Tuning a nanobody against a Flavobacteriales lipoprotein

The target is a Flavobacteriales lipoprotein, or possibly one domain of it: MKNLITAIAITTLVVSCSKKDAQSTANQSDSTKIVDSINAARTKINDSIKAKNSENNFKDFSGDHKFTYQSQNSSTKTGSVNFKKMGRDDYDVSGSIKSGEISVTIKGSAVVVSPKHLNFTGEITQSISSDNNGKPYTRKGTKTFMSKDGGKTWRLQDMVNGSGFVDYIDIHF

The starting binder is a nanobody: QVQLQESGGGLVQAGGSLRLSCAASGSIFSDSPMGWYRQAPGKQREFVAISAPDGNKYAGSVKGRFTISRDNAKNTVYLQMNSLEPEDTAVYYCNVQMMPDDYWGQGTQVTVSA

Computed backbone of the complex, before any changes:
Amino acid sequence: MKNLITAIAITTLVVSCSKKDAQSTANQSDSTKIVDSINAARTKINDSIKAKNSENNFKDFSGDHKFTYQSQNSSTKTGSVNFKKMGRDDYDVSGSIKSGEISVTIKGSAVVVSPKHLNFTGEITQSISSDNNGKPYTRKGTKTFMSKDGGKTWRLQDMVNGSGFVDYIDIHF
Amino acid sequence: QVQLQESGGGLVQAGGSLRLSCAASGSIFSDSPMGWYRQAPGKQREFVAISAPDGNKYAGSVKGRFTISRDNAKNTVYLQMNSLEPEDTAVYYCNVQMMPDDYWGQGTQVTVSA
Repeated sequence: MKNLITAIAITTLVVSCSKKDAQSTANQSDSTKIVDSINAARTKINDSIKAKNSENNFKDFSGDHKFTYQSQNSSTKTGSVNFKKMGRDDYDVSGSIKSGEISVTIKGSAVVVSPKHLNFTGEITQSISSDNNGKPYTRKGTKTFMSKDGGKTWRLQDMVNGSGFVDYIDIHF
Repeated sequence: QVQLQESGGGLVQAGGSLRLSCAASGSIFSDSPMGWYRQAPGKQREFVAISAPDGNKYAGSVKGRFTISRDNAKNTVYLQMNSLEPEDTAVYYCNVQMMPDDYWGQGTQVTVSA
């Protein structure tokens, strides 16, 4: 029976420590649940803000589109261009045309700035193996594609190549 | 069908000026590039200047001396040629590029004497 009284005293200290630890643990657990709930609410708000900030003002260019090249005295050459959405009206752009002796590549970024204007920044490179000894011609910097048909065809406005001749470089919807 | 009518060629002394004009008859698009090319005897036809929607471009040999301008209401392109040199002597051709078709003028002779 003396061991039972000592065990009760130890149990009372353990219960007091357990109550303080349980109450401390309960207070920490409640504080952790409150902090986790606040962080979850903040994440939800931040995700909602990101979604709204990503809404396009203009035409959605996302995905794969027909990409064409035409020079004087040649048939239209066809390939594909991909627009990967990066934000509001903002895209990463990559595409190519490979058709016999002709190769065209486009790589860069683009922003749709009006119902009929797309600003592309990057490089558009063409090479014709039978022409210019296969030397490529590269358009660098910021270039405009413009639509005159309600967004069905978007034509590169930098039409004139290094030899002074016009090329049509078009994105089709 | 588009026809191009060139004028303003002639004989001029070195350091002189000429203004070429090219009027297009028929329907052309206001965004169709119009420009000037030249061919000297025994040489290939070479680019001189072009007016396009993204702005004007010039061959390096004429930049700063020649100025292209365009009047869309008249379907006319102009080439102001200043500080002419004997090496500018050529037949100058007007061009309109409306693919798949392109249209050429008959050419106008420019002769620059020393």

The site centres on the target loop from Q157 to F165, with nearby strand residues such as Q70, R155, V166 and Y168. It offers nonpolar surface at M159, V160, F165 and V166, and charges at K148 and D158. Numbering is sequential along each chain rather than by an antibody scheme. Every structure and binding effect here is computed, not measured.

In the nanobody's CDR1, D31 forms a salt bridge with target K148. In CDR2, I50 and K57 rest against target V160, and K57 pairs with target D158. In CDR3, Q97 and M99 meet target V166, while framework residues Y37 and F47 sit near target G164. Each mutant is built on and compared with the template, the best design so far, beginning with this nanobody.

What does Q97M/D102F do in CDR3?

Prediction: Binding is expected to be weaker. In the template, Q97 hydrogen bonds to the backbone of target V166, and D102 to target Q72. Nonpolar replacements would probably give up those bonds, although the mutant cannot be placed reliably on the target.

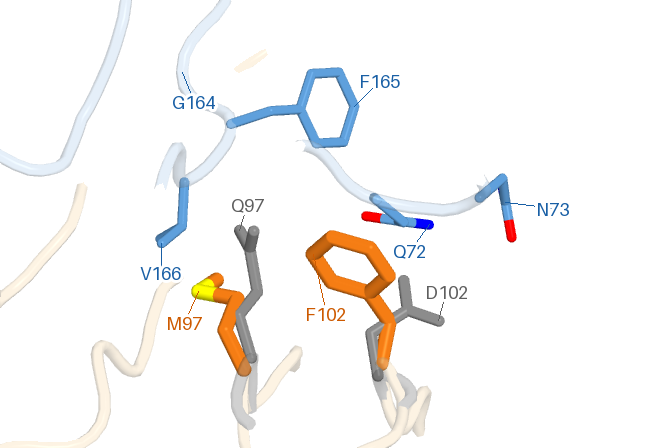
Q97M/D102F is overlaid on the template near target Q72, F165 and V166, with old side chains gray, new ones orange and target residues blue. Throughout, dashed lines are the polar contacts of just the one model drawn; a bond that most other predictions lack is treated as absent in the text.

How does D31G/M99F, spanning CDR1 and CDR3, compare?

Prediction: It underperforms in silico. Glycine cannot keep D31's salt bridge to target K148, and phenylalanine puts a rigid ring where M99 lies along target Q70 to Q72 and V166 to Y168. With no dependable model of the complex, either substitution could be responsible.

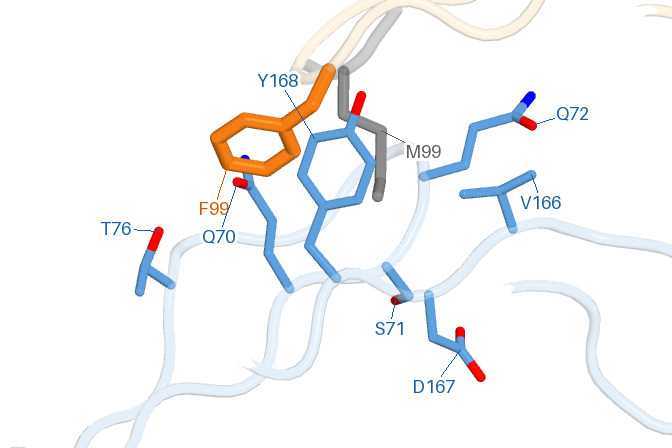
M99F is overlaid on the template beside target Q70, Q72, V166 and Y168.

What about D54R/M98R/M99P, in CDR2 and CDR3?

Prediction: Computed affinity is lower. Binder D54 sits near the like charge of target D158, so arginine looks attractive there, and binder M98 only grazes target Y168. Proline, however, would shorten the well-connected side chain at 99 and constrain CDR3. The binding mode is uncertain, so that cost is an inference.

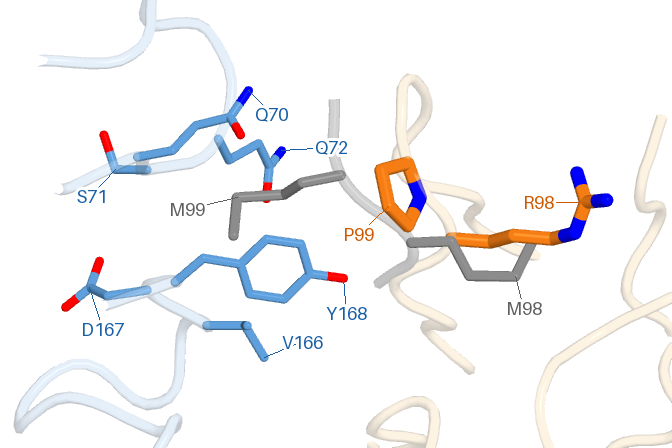
M98R/M99P is overlaid on the template near target Q70, Q72 and Y168.

How does P33N/I50V/D54S fare across CDR1 and CDR2?

Prediction: This is a predicted loss. Binder P33 touches target M159 and V166, and I50 touches target V160. Making one polar and the other smaller may cost more than removing D54's charge near target D158 returns, but no trustworthy structure confirms this.

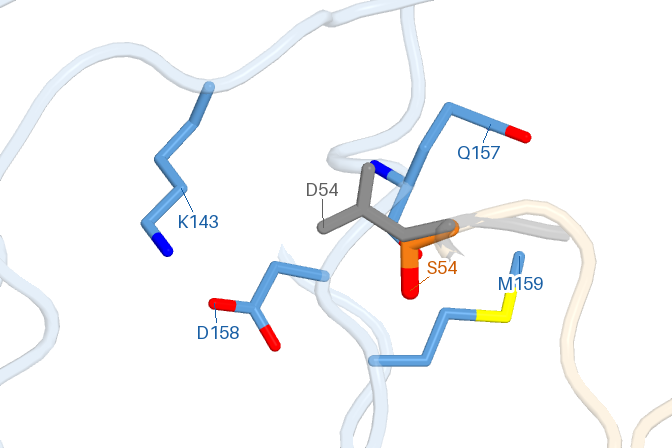
D54S is overlaid on the template beside target Q157, D158 and M159.

What follows from I50L/D54N/Q97Y, in CDR2 and CDR3?

Prediction: The mutant is expected to be a weaker binder. It reshapes the side chain facing target V160, neutralizes the one near target D158, and sets a ring where Q97 meets target F165 and V166. Its placement is unresolved, so contacts cannot single out a cause.

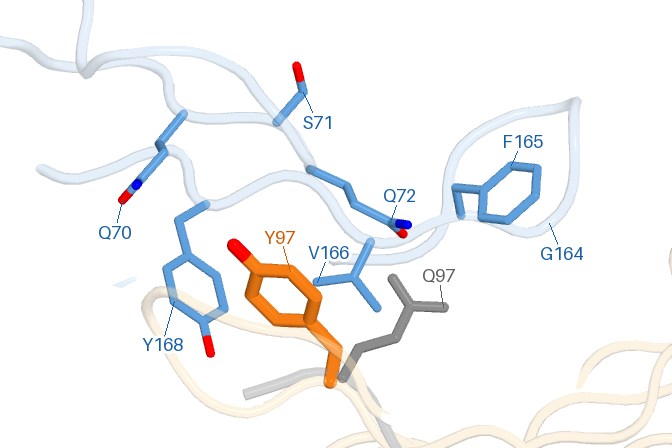
Q97Y is overlaid on the template near target G164, F165 and V166.

What if CDR1 and CDR3 take D31V/M99F?

Prediction: Modelled binding is weaker. Valine, like glycine, cannot pair with target K148, and again no reliable complex emerges. Both D31 mutants also carry M99F, so the lost charge and the new ring remain entangled.

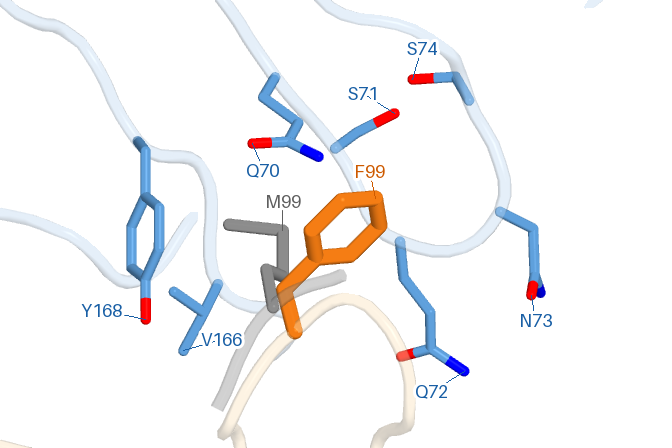
M99F is overlaid on the template among target Q70, S71, Q72 and Y168.

What happens with A52Y/D102T, in CDR2 and CDR3?

Prediction: There is a large predicted gain, and this mutant becomes the template. Where A52 hardly reaches target V160, Y52 lies against target V160 and D158 and hydrogen bonds to the latter. T102 keeps the hydrogen bond to target Q72 without a charge, and binder D54 eases off target D158. Tyrosine plausibly fills unused space with both a nonpolar face and a hydroxyl, though neither substitution is tested alone.

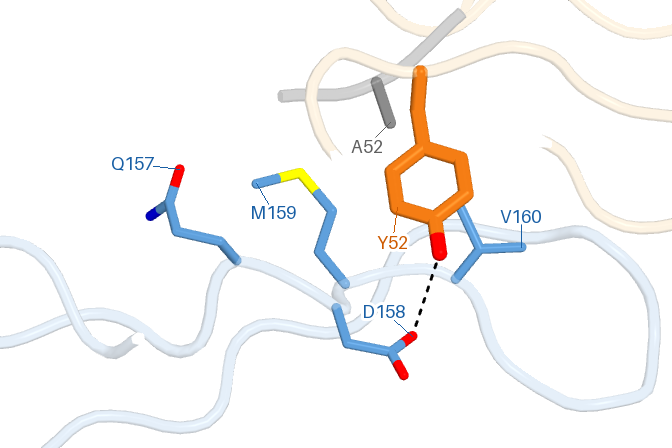
A52Y is shown with target Q157, D158, M159 and V160.

On this template, what does F29D/M99F do?

Prediction: It outperforms in silico, and both substitutions are carried forward. CDR1 position 29 has no lasting target contact before or after, and F99 meets the same target residues as M99: Q70, S71, Q72, V166 and Y168. The contacts do not explain the gain, though a ring may fit this patch more snugly. The earlier M99F losses may therefore reflect the removal of D31, but the template also differs.

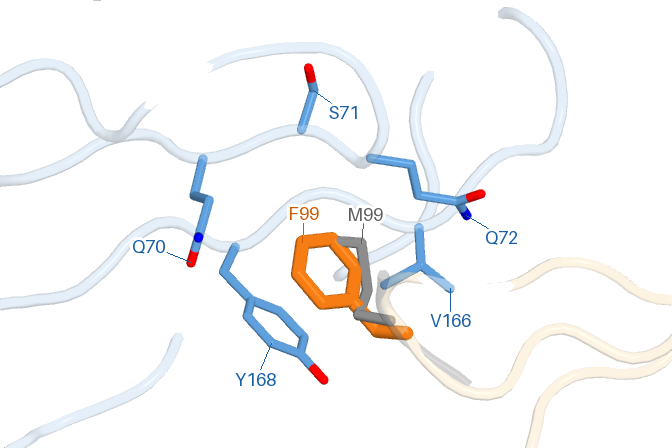
M99F is shown with target Q70, S71, Q72, V166 and Y168.

How does Y52L/F99P compare?

Prediction: Expected affinity is far lower. L52 still touches target V160 but loses Y52's hydrogen bond to target D158 and its contact in this template with target M159. P99 no longer reaches target Q72, and binder K57 loses its bond to the backbone of target V160. Nonpolar character alone seems insufficient to replace the two rings.

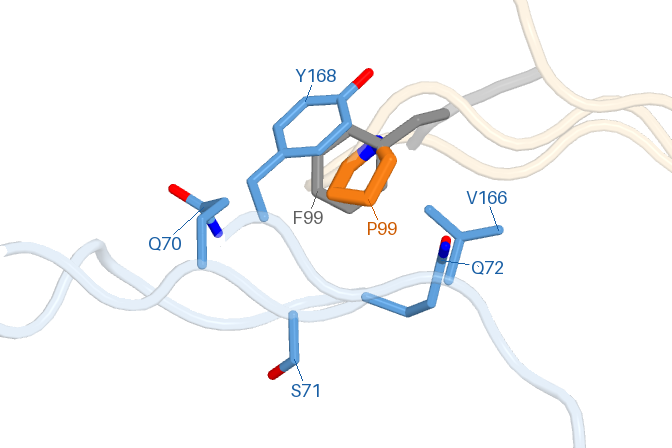
F99P is shown beside target Q70, Q72, V166 and Y168.

What do the serines of D54S/F99S bring?

Prediction: They bring a large predicted loss. S54 sheds the charge near target D158 and gains a hydrogen bond to the backbone of target Q157. Yet S99 retains only target Y168 from the broad patch under F99, and binder Q97 loses a hydrogen bond to target Q72. The uncovered patch is the likelier cause.

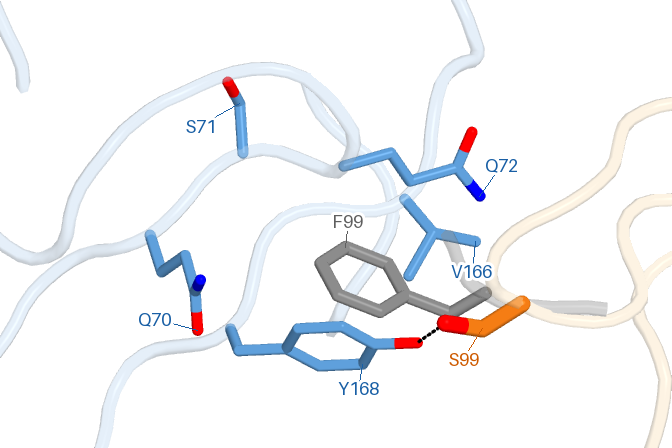
F99S is shown near target Q70, Q72, V166 and Y168.

What about exchanging one ring for another, with Y52H/F99Y?

Prediction: The mutant underperforms greatly in silico. Histidine may not reach target D158 as Y52 does, and tyrosine at 99 adds a hydroxyl that may be hard to accommodate near target V166 and Y168. Both ideas are tentative, since the model finds no settled binding mode.

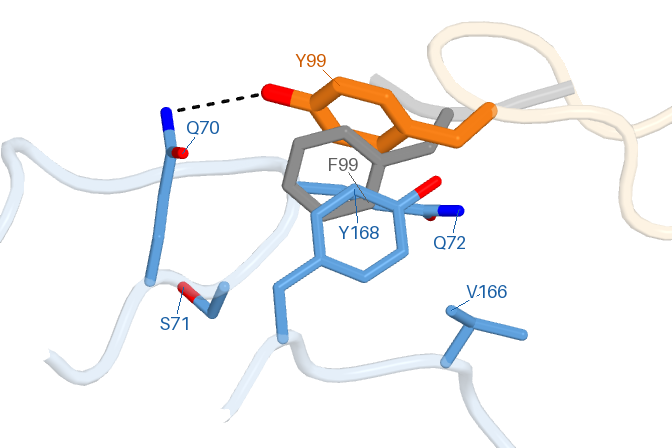
F99Y is shown with target Q70, Q72, V166 and Y168.

How does CDR2 respond to D54E/K57Y?

Prediction: Computed binding is much weaker. In the template, K57 pairs with target D158 and hydrogen bonds to target Y137 and the V160 backbone, despite the nearby positive charge of target R139. Tyrosine cannot supply that salt bridge, while E54 stays negative. The missing lysine is a plausible cause, though the mutant's placement is uncertain.

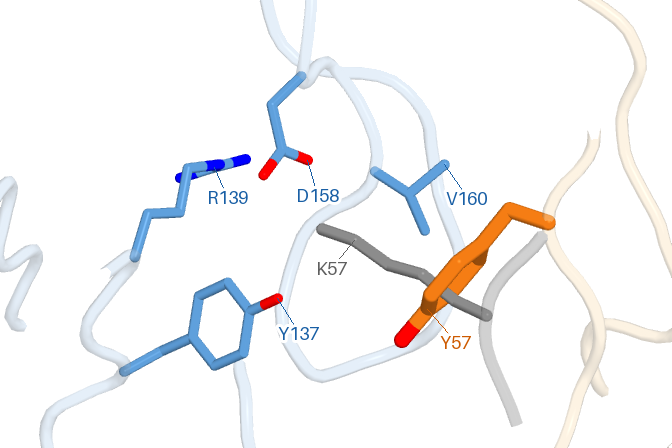
K57Y is shown with target Y137, R139, D158 and V160.

What does D31Y/D54E/D101G do across the three CDRs?

Prediction: It is expected to be a far weaker binder. Y31 loses the salt bridge to target K148 and finds no stable partner. E54 gains a hydrogen bond to the backbone of target D158, and position 101 only brushes target Q72 either way. The lost charge pair is the most visible explanation.

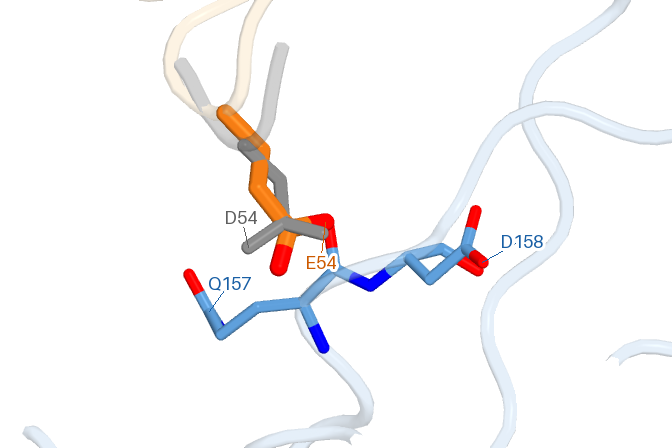
D54E is shown beside target Q157 and D158.

And how does D31Q/K57N/T102K fare?

Prediction: Modelled affinity is much lower. Q31 lets go of target K148, and N57 keeps only the backbone bond to target V160. K102 touches target Q72 and F165 without T102's hydrogen bond, while framework W104 loses contact with target F165. Neutral amides appear to be poor stand-ins for the charges at 31 and 57, though K102 may contribute.

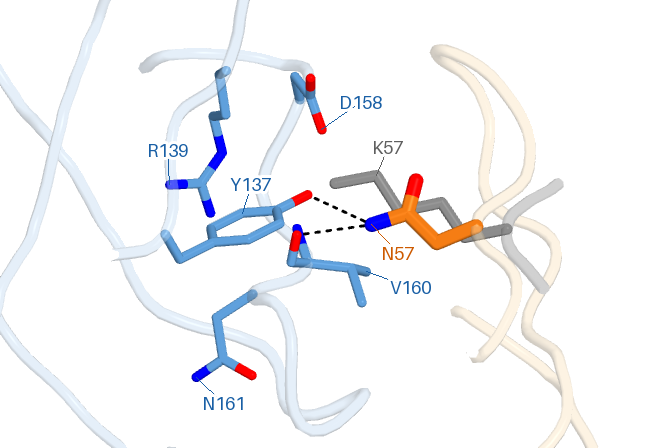
K57N is shown among target Y137, D158, V160 and N161.

What results from K57P/F99V/P100D, in CDR2 and CDR3?

Prediction: A large loss is predicted. Proline cannot reproduce K57's polar bonds, and valine offers less surface than F99 to the patch around target Y168. Binder P100 has little contact with target Q72 but may help shape CDR3. Without a reliable complex, these remain inferences.

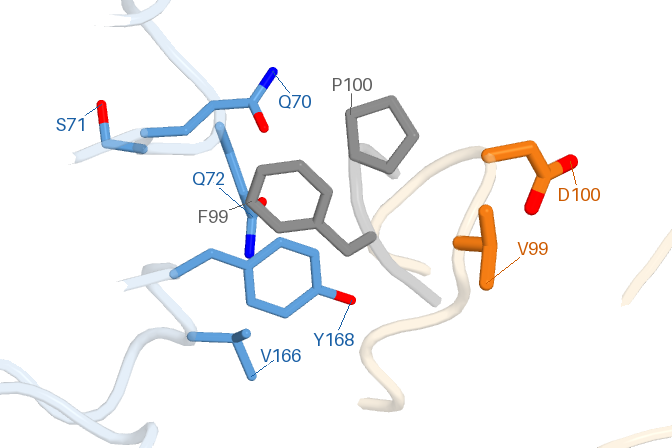
F99V/P100D is overlaid on the template near target Q70, Q72 and Y168.

What if CDR1 and CDR3 carry D31W/P33L/F99S?

Prediction: Binding is expected to be far weaker. The substitutions remove the partner of target K148, replace the proline against target V166, and strip the ring from 99. The complex is poorly defined, but the result agrees with other mutants that lose D31 or F99.

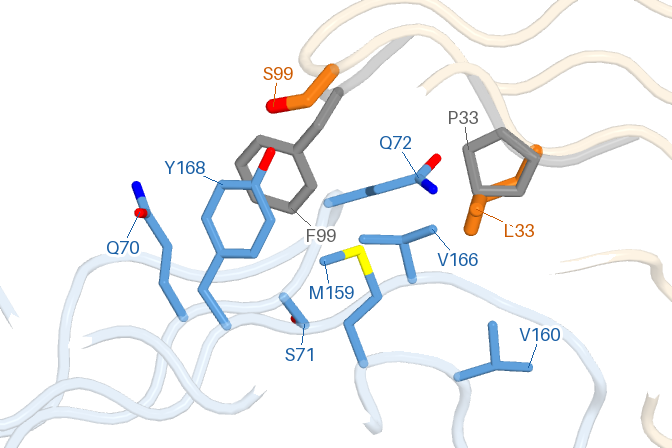
P33L/F99S is overlaid on the template near target Q72, M159, V166 and Y168.

What do the added rings of D54Y/T102F do?

Prediction: The mutant underperforms in silico. Y54 extends to target K143 and bonds to the T144 backbone, while F102 reaches target V166 and Y168 but lacks T102's hydrogen bond to target Q72. The nanobody shifts: its D29 now pairs with target K148, but Y52 leaves target M159 and K57 loses its bond to target Y137. The new contacts apparently do not repay the rearrangement.

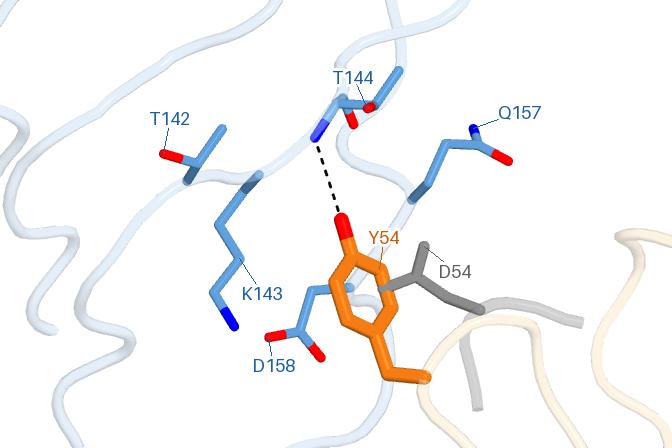
D54Y is shown with target K143, T144, Q157 and D158.

How does S32D/D54E/Q97Y, with a substitution in each CDR, compare?

Prediction: Computed affinity is higher, and the mutant becomes the template. Position 32 makes no persistent target contact before or after. The longer E54 touches target D158 as well as Q157, despite the like charge. Y97 keeps Q97's contact and backbone hydrogen bond with target V166 but gives up target Q72, G164 and F165. Elsewhere, F99 gains target R155 and Y52 loses its bond to target D158. These trades do not clearly explain the gain. D54E and Q97Y both appear in earlier predicted losses, so their value may depend on their company.

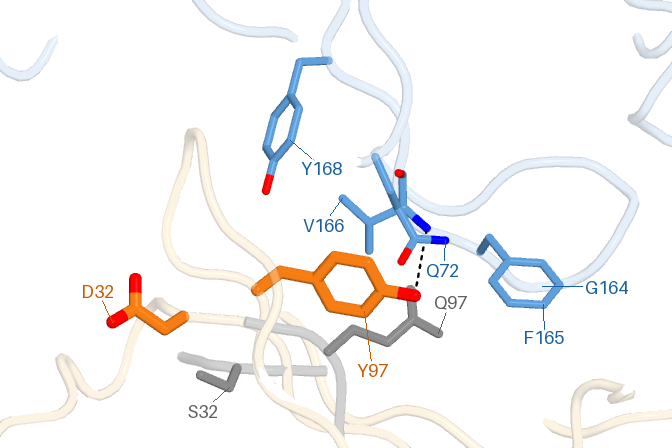
S32D/Q97Y is shown with target Q72, F165, V166 and Y168.

The best design overall carries F29D/S32D/A52Y/D54E/Q97Y/M99F/D102T. Its interface is modelled with confidence, and it is expected to be a far stronger binder than the starting nanobody.

Its sequence is: QVQLQESGGGLVQAGGSLRLSCAASGSIDSDDPMGWYRQAPGKQREFVAISYPEGNKYAGSVKGRFTISRDNAKNTVYLQMNSLEPEDTAVYYCNVYMFPDTYWGQGTQVTVSA

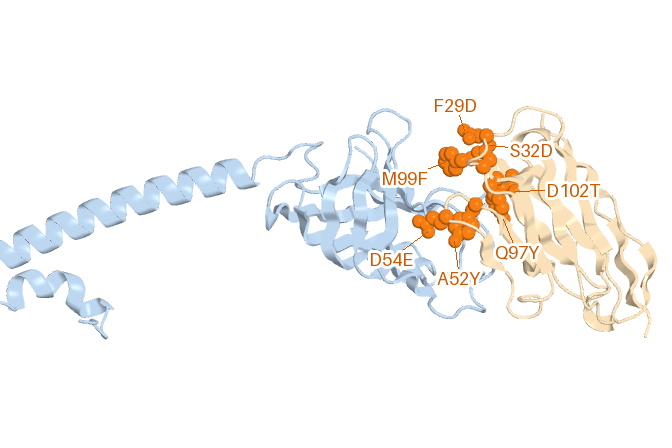
The whole final complex is shown with the target pale blue, the binder pale orange and the side chains that differ from the start as orange spheres.

What, then, does this target want from a binder? Every mutant combines substitutions, so lessons about single positions are inferences. The predictions favor an acidic side chain at binder position 31, facing target K148, and lysine at 57, which in the final model lies against target V160 and hydrogen bonds to target Y137 and the N161 backbone. Every mutant that replaces either residue underperforms in silico.

They also favor particular rings: tyrosine at 52 over target V160, and phenylalanine at 99 against target Q70, R155 and Y168. Around these, binder P33, I50 and P53 cover the nonpolar patch of target M159, V160 and V166, while framework Y37, F47 and W104 hold the target loop at G164 and F165. Binder position 97 suits a residue that hydrogen bonds to the backbone of target V166, as glutamine and tyrosine both do. Position 54 tolerates an acid even beside target D158, and a small polar threonine is accepted at 102. The aspartates at 29 and 32 accompany predicted gains without joining the final interface.

The predictions argue against removing the charges at 31 and 57, trading Y52 for leucine or histidine, shrinking F99 or giving it a hydroxyl, replacing P33, and placing a large side chain at 102. They favor filling open space beside the target loop while keeping these anchors in place.